The starting design was a 112-residue nanobody set against an RNA-binding S4 domain-containing protein from an unclassified Catenovulum. Its CDR2 lay across a strand of the target and a neighbouring loop, with CDR1, CDR3 and the framework contributing around it. All structures and all gains or losses described here were computed, not measured.

Target sequence: MNIIVIKQQPIELYKLLKLEALVYGGGEAKMVIADGLVKLNGRTETQKRKKILAGDIIEFNGESFQVELAPDTELTADDLAEVERIKQLRQIEPAEPTTQTAKKPKRRPIQF

Starting nanobody, numbered sequentially along the chain: EVQLVESGGGLVQAGGSLRLSCVASGIDIEFQSMAWYRQPPGNERDWVATIQEEAELYADSVKGRFTVSRDNAKNTLYLQMNSLEPEDTATYYCWDTMNRIWGQGTLVTVSS

Co-folded model of the target and the binder:
């Protein structure tokens, strides 16, 4: 099992794949995520800007990676607040896989 | 204050089973990325298993023999260890990846 060590959190999923050289570049990172080839915490993740925290598990290309924060990392107050906000959102309830109500074609879903 | 307390270690013959427990306080383990590590005598700590949301990951050396689980009502993480081998002899630690907190460890000795 591979360990990904991050020095900042949260970090966006596509940036993590790039920084760890799991893909050849940012374009490939975005494509493999959009194509449903990446799992986050046991579920397929298609949002390239999904926020990743220490403790998350990423599965890609038949391999599993556990994300860990580097020892003695100091996060900014803003990053700490965002990490706590993400943790709280995760505790309320995971978004269920339901079809969203149709919207006008120009609107894009807000990334979670 | 987050605290993790392991128990259930002991002396067991090869082929036997043990269940380790890690009781958490100060957090809800349901929403944490929790792991088991082990430190064989005279060696570094090695990853054993991780549970995060719907993902369960295992080191190759323990797949099919060990099962990580949790009881959210008791705020307790478990490691069920079956078909134990002398190579499984180690101090076992529970780890909260998100808060970066170790338990005190529980010793497992597997005799031939």
């Amino acid at each position: 099992m591979n360990i990904i060590v991050i020095k900042q959190q949260p970090i966006e999923l596509y940036k993590l794949l790039k920084l760890e050289a799991l893909v050849y570049g940012g374009g490939e990172a975005k494509m493999v995520i959009a194509d449903g080839l990446v799992k986050l915490n046991g579920r397929t993740e298609t949002q390239k800007r999904k926020k990743i925290l220490a403790g998350d598990i990423i599965e890609f290309n038949g391999e599993s990676f556990q994300v860990e924060l580097a020892p003695d990392t100091e996060l900014t107050a803003d990053d700490l607040a965002e990490v706590e906000r993400i943790k709280q959102l995760r505790q309320i309830e995971p978004a269920e896989p339901t079809t969203q109500t149709a919207k006008k074609p120009k609107r894009r879903p807000i990334q979670f | 204050e987050v605290q993790l307390v392991e128990s259930g270690g002991g002396l067991v013959q090869a082929g036997g089973s043990l269940r380790l427990s890690c009781v958490a306080s100060g957090i809800d383990i349901e929403f944490q990325s929790m792991a088991w590590y082990r430190q064989p005598p005279g060696n570094e700590r090695d990853w054993v298993a991780t549970i995060q949301e719907e993902a369960e990951l295992y080191a190759d050396s323990v797949k099919g023999r060990f099962t990580v689980s949790r009881d959210n009502a008791k705020n307790t993480l478990y490691l069920q260890m079956n078909s134990l081998e002398p190579e499984d002899t180690a101090t076992y630690y529970c780890w909260d990846t998100m808060n970066r907190i170790w338990g005190q460890g529980t010793l497992v000795t597997v005799s031939s």

Binder residues 52 to 55 gathered around target Asn41, while Thr50 and Leu57 rested on target Ile57. Each step made replacements in the incumbent, the best binder up to that point.

## Step 1: Phe31His

Phe31 in CDR1, which rested against target Gln91, became histidine. The binder's predicted grip was loosened. No reliable pose emerged; the smaller, more polar ring may have covered this helix residue less well.

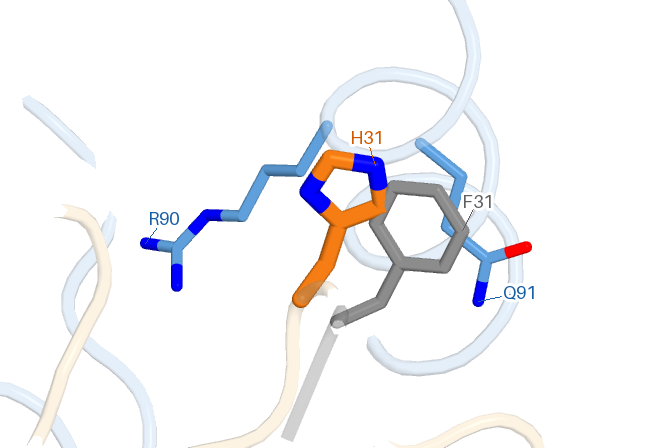
Phe31His near target Arg90 and Gln91, with the old side chain gray, the new one orange and target residues blue. Here and below, any dashes link polar atoms that lie close in one sampled model; the text goes by what most predictions agree on, which may be fewer bonds.

## Step 2: Phe31Leu, Glu53Asp, Met98Leu

The three original residues touched target Gln91, Asn41 and Gly55, respectively. The mutant was expected to bind less avidly than the incumbent. Its placement was uncertain, and none of these conservative replacements could be singled out.

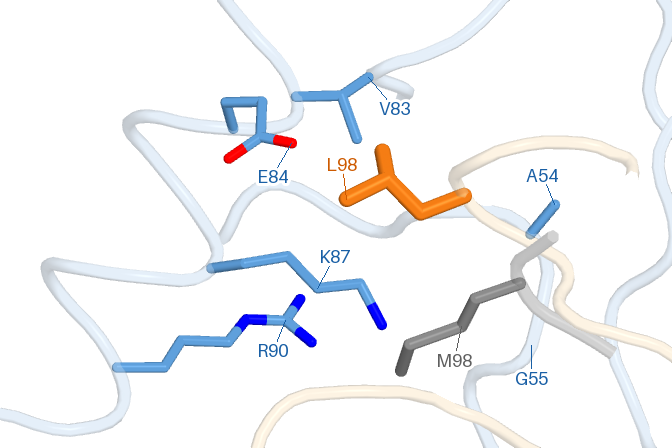
Met98Leu near target Ala54, Gly55 and Lys87.

## Step 3: Leu57Gly, Thr97Leu

Leu57 in CDR2 lay on target Ile57 and Ser64, and Thr97 in CDR3 on target Gly55. With both replaced, the model made the binder a far looser partner. No pose held. Glycine removed a nonpolar side chain and leucine added bulk, either of which could have spoiled the fit.

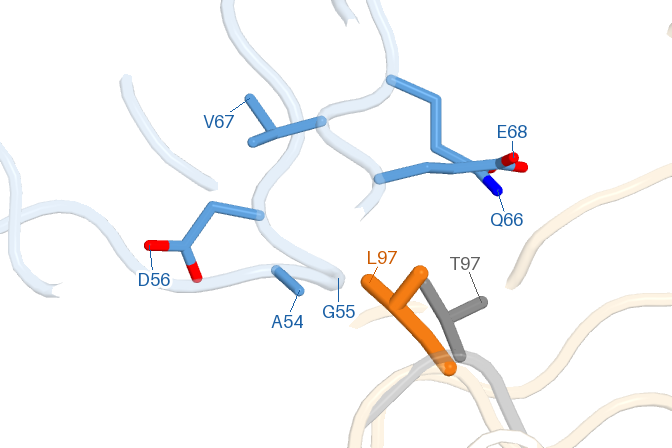
Thr97Leu near target Gly55, Asp56 and Gln66.

## Step 4: Ile29Val, Gln52Tyr, Glu53Asp

Ile29 had no lasting contact. Gln52 touched target Asn41 and Ile57 and hydrogen-bonded to target Asp56, while Glu53 also met Asn41. Together the replacements strongly disfavored predicted binding, leaving no dependable structure to explain why.

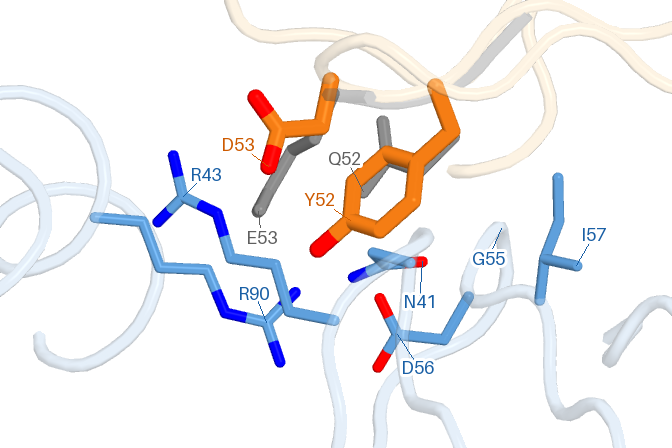
Gln52Tyr and Glu53Asp near target Asn41, Arg43 and Asp56.

## Step 5: Asn99Leu

Asn99 in CDR3, which did not steadily touch the target, became leucine. According to the model, this likely diminished binding greatly. The pose became uncertain, although no direct contact had been at stake.

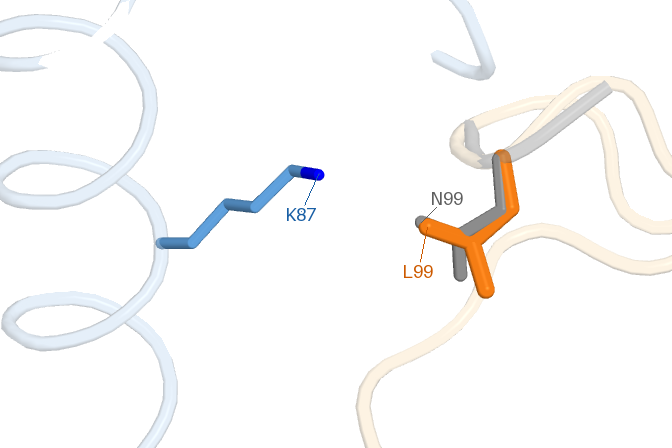
Asn99Leu near target Lys87.

## Step 6: Phe31Tyr, Ala55Gly, Leu57Glu

Phe31 met target Gln91, Ala55 target Asn41 and Ile57, and Leu57 target Ile57 and Ser64. Against the incumbent, the variant was predicted to bind far more weakly. It found no settled position, perhaps because two replacements stripped nonpolar cover from target Ile57.

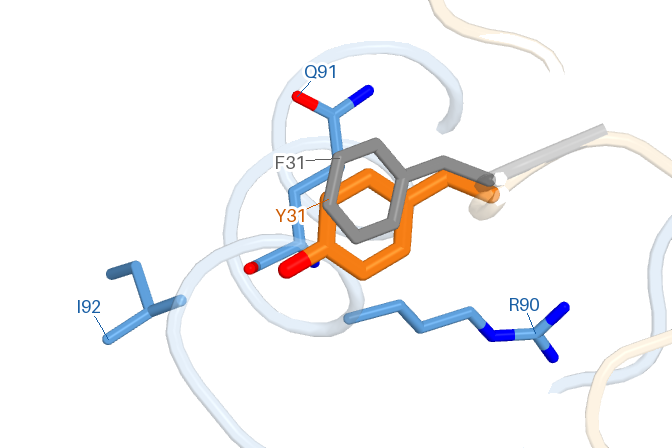
Phe31Tyr near target Arg90, Gln91 and Ile92.

## Step 7: Ser33Ala, Leu57Arg

Ser33 in CDR1 hydrogen-bonded to the backbone of target Gly55, and Leu57 leaned on target Ile57 and Ser64. Replacing both greatly loosened the computed grip. No credible pose remained. The missing hydroxyl and the charge beside a hydrophobic residue were both plausible causes.

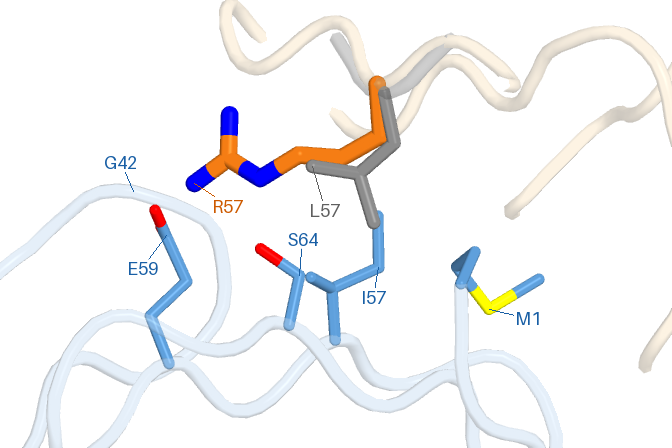
Leu57Arg near target Ile57, Glu59 and Ser64.

## Step 8: Gln52Tyr, Asn99Leu

Gln52 contacted target Asn41, Asp56 and Ile57, whereas Asn99 had no regular partner. The double mutant was expected to bind much less avidly. It could not be placed reliably, so tyrosine had not offset the cost of Leu99 in this background.

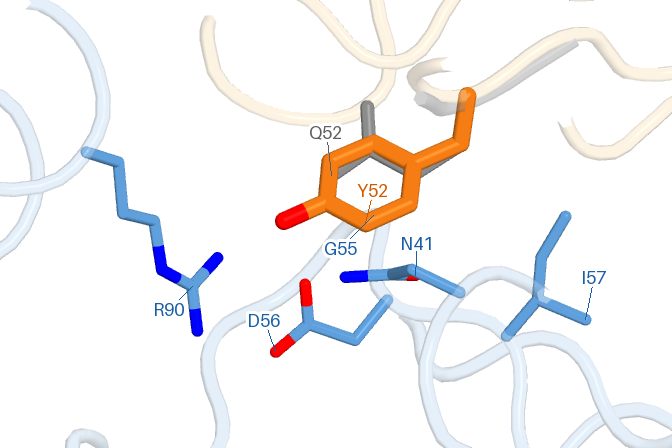
Gln52Tyr near target Asn41, Asp56 and Ile57.

## Step 9: Ser33Asp, Thr50Asn

Ser33 bonded to the target's Gly55 backbone, while Thr50 in CDR2 touched target Ile57 and hydrogen-bonded to target Gln66. With these replacements, the target was predicted to find a far looser partner. The pose was unresolved; larger polar groups may have crowded these sites.

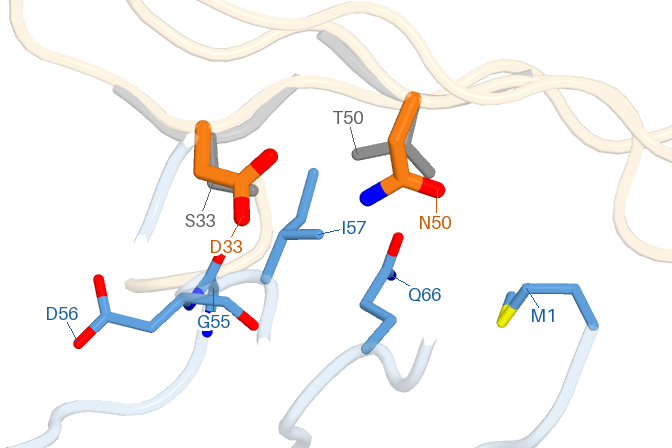
Ser33Asp and Thr50Asn near target Gly55, Ile57 and Gln66.

## Step 10: Glu53Thr

Glu53, lying against target Asn41, became threonine. This replacement within CDR2 strongly disfavored modelled binding. No trustworthy pose resulted, suggesting that glutamate's reach or charge mattered near the loop carrying target Arg43.

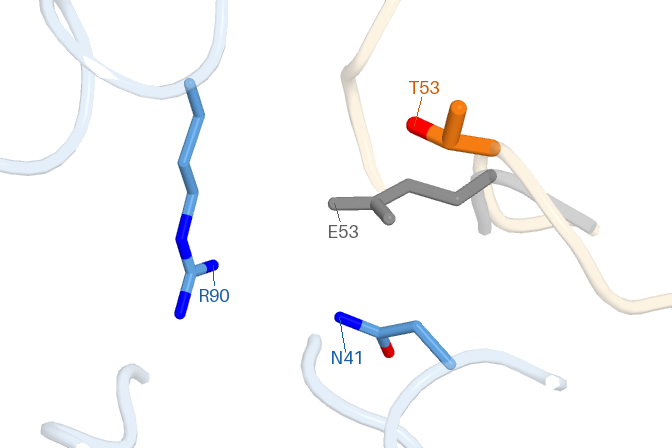
Glu53Thr near target Asn41 and Arg90.

## Step 11: Thr50Ser

Thr50, which lay on target Ile57 and bonded to target Gln66, lost its methyl group. From what the model said, this likely enhanced binding, and the variant became the incumbent.

Ser50 only grazed target Met1, Ile57 and Gln66, without the old hydrogen bond, but binder Glu53 gained a salt bridge to target Arg43. A smaller side chain may have let CDR2 settle more favorably.

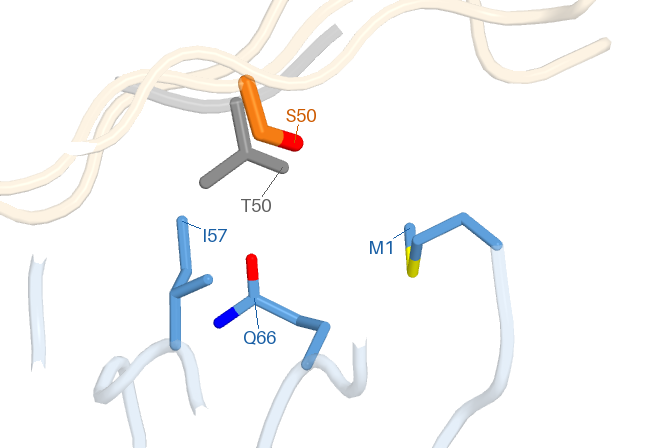
Thr50Ser near target Met1, Ile57 and Gln66.

## Step 12: Gln52Arg

Gln52, now resting on target Asn41 and Ile57, became arginine. Of variant and incumbent, the variant was the weaker predicted binder.

Arg52 kept those contacts and formed a salt bridge with target Asp56, while binder Thr97 gained a hydrogen bond to target Gln66. However, the new positive charge lay close to target Arg90, and binder Glu53 lost its bridge to Arg43. Those costs apparently outweighed the gains.

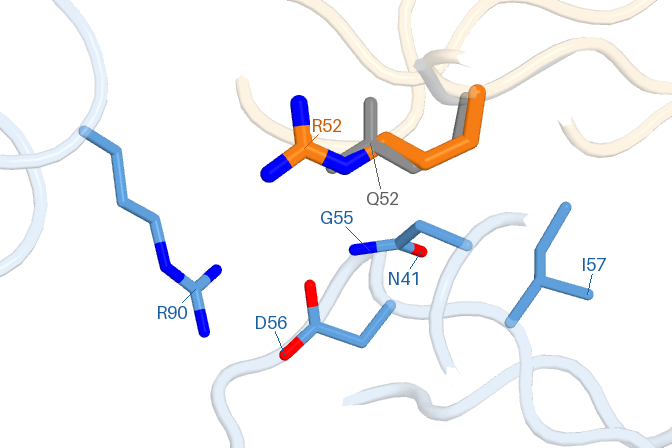
Gln52Arg near target Asn41, Asp56 and Arg90.

## Step 13: Asp28Met

Asp28 in CDR1, with no persistent target contact, became methionine. The predicted grip was loosened considerably. The pose lost its definition, for reasons the contacts did not reveal.

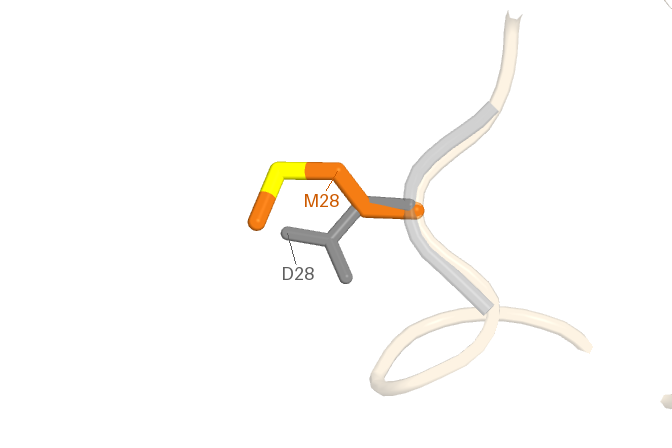
Asp28Met, with no target residue near enough to draw.

## Step 14: Asp28Met, Gln52Tyr, Asn99Leu

Of the three original residues, only Gln52 steadily touched the target, at Asn41 and Ile57. The triple mutant was expected to bind more avidly, and it became the incumbent.

Tyr52 lay against target Asn41, Gly55 and Asp56, while Met28 and Leu99 made no lasting contact. A broad, uncharged ring may have suited this surface, though its contribution was not isolated. Every one of these replacements had appeared in a losing variant, so their effects seemed to depend on context, possibly including Ser50.

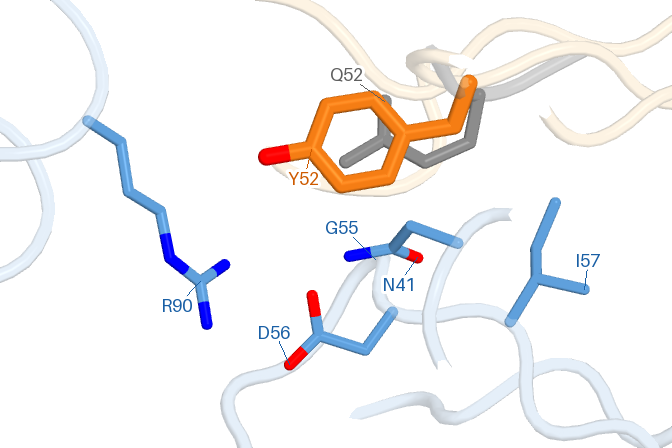
Gln52Tyr near target Asn41, Gly55 and Asp56.

## Step 15: Phe31Lys, Ser33Gln, Leu57Phe

Phe31 met target Gln91, Ser33 bonded to target Gly55, and Leu57 touched target Met1, Ile57 and Ser64. Replacing all three gave a far looser partner in the prediction. No convincing pose was found, and with three contact sites disturbed, the cause remained open.

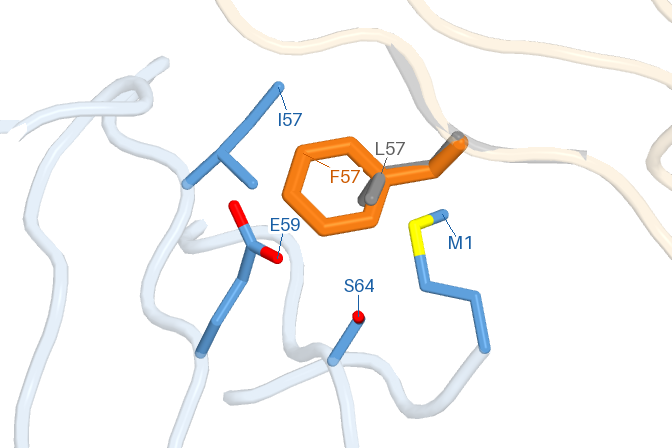
Leu57Phe near target Met1, Ile57 and Ser64.

## Step 16: Met28Asp, Glu56Ile

Neither Met28 nor the binder's Glu56 in CDR2 held a steady contact. Restoring aspartate and introducing isoleucine favored computed binding, and this variant took over as incumbent.

Neither new residue engaged the target consistently. Binder Ala55 gained a backbone-to-backbone hydrogen bond with target Asn41, while binder Thr97 left target Gly55. The β-branched isoleucine may have steadied CDR2, but its effect could not be separated from the reversion.

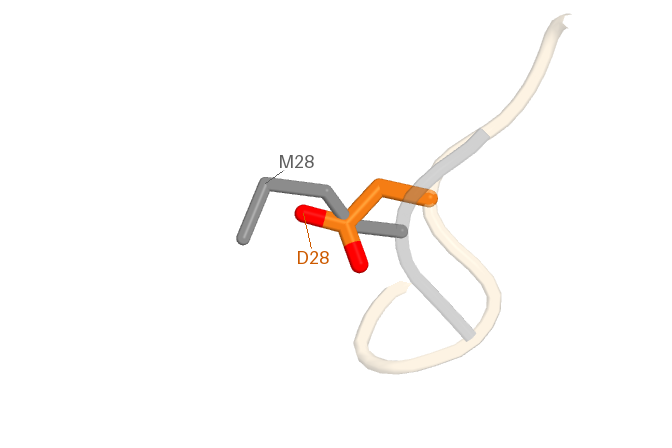
Met28Asp, with no target residue within drawing range.

## Step 17: Thr97Leu, Arg100Lys

In CDR3, Thr97 now rested on target Gln66, and Arg100 formed a salt bridge with target Glu68 and touched target Pro71. The model indicated that replacing both likely diminished binding sharply.

The binder adopted a different pose, with Leu97 brushing target Ala21, Leu22 and Glu28, and Lys100 against target Ala21. Keeping the positive charge was not enough; arginine's geometry, threonine's small size or both may have mattered.

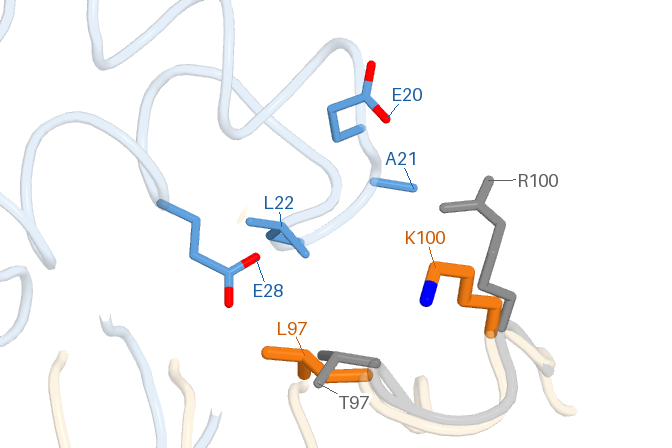
Arg100Lys and Thr97Leu near target Ala21, Leu22 and Glu28.

## Step 18: Ser50Arg, Tyr52Val, Ala55Val

Ser50 skimmed target Met1, Ile57 and Gln66, and Tyr52 covered target Asn41, Gly55 and Asp56. Ala55 bonded to target Asn41 and touched target Ile57. Compared with the incumbent, the variant was computed to bind far more weakly. It had no secure pose, plausibly because two small residues had grown and the ring was gone.

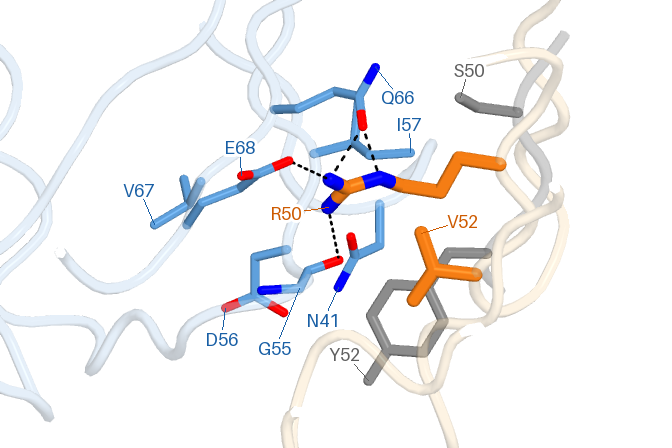
Tyr52Val and Ser50Arg near target Asn41, Ile57 and Gln66.

## Step 19: Glu54Ile, Thr97Lys

Glu54 in CDR2 made a backbone hydrogen bond with target Asn41, touched target Gly42 and formed a salt bridge with target Arg43. Thr97 lay on target Gln66. The two replacements loosened the predicted grip substantially.

The pose shifted. Ile54 still touched Gly42 and Arg43 but made neither polar bond, and Lys97 hydrogen-bonded to Gln66. Binder Ala55 lost its backbone bond, Leu57 left target Met1, and Met98 left target Gly55. The new bond apparently could not repay these losses.

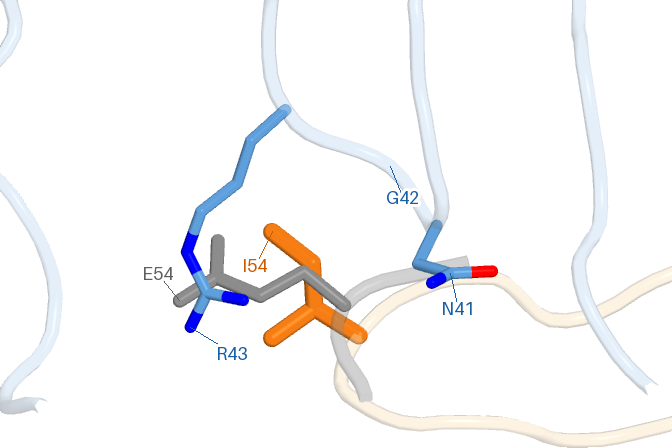
Glu54Ile near target Asn41, Gly42 and Arg43.

## What the target wanted

The best design came from step 16 and carried Thr50Ser, Gln52Tyr, Glu56Ile and Asn99Leu. Its interface was modelled with confidence, and its predicted binding was far better than the starting design's.

Final sequence: EVQLVESGGGLVQAGGSLRLSCVASGIDIEFQSMAWYRQPPGNERDWVASIYEEAILYADSVKGRFTVSRDNAKNTLYLQMNSLEPEDTATYYCWDTMLRIWGQGTLVTVSS

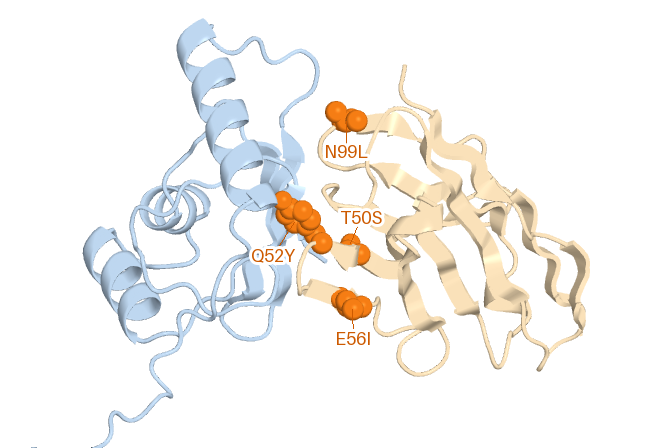
The final complex, with the target pale blue, the binder pale orange and side chains differing from the start as orange spheres.

The predictions favored a CDR2 fitted closely to the target's Asn41–Arg43 loop. Binder Glu54 and Ala55 bonded to the Asn41 backbone, Glu54 paired with Arg43, and Glu53 and the Tyr52 ring lay against Asn41. This arrangement went with acidic side chains at binder positions 53 and 54, small ones at 50 and 55, and leucine at 57 against target Met1.

Around that core, the favored binder kept Phe31 on target Gln91, the Ser33 hydroxyl and Met98 at target Gly55, and Trp47 on target Met1. A compact Thr97 met target Gln66, while Trp95 and Arg100 bonded to target Glu68.

The predictions argued against a positive charge at binder position 52, near target Arg90, and against losing the glutamates facing the target loop. Added bulk at 33, 50 or 97 also fared poorly, though only in combinations. Replacements without a direct contact could still matter, and some that lost in one background belonged to the best design in another.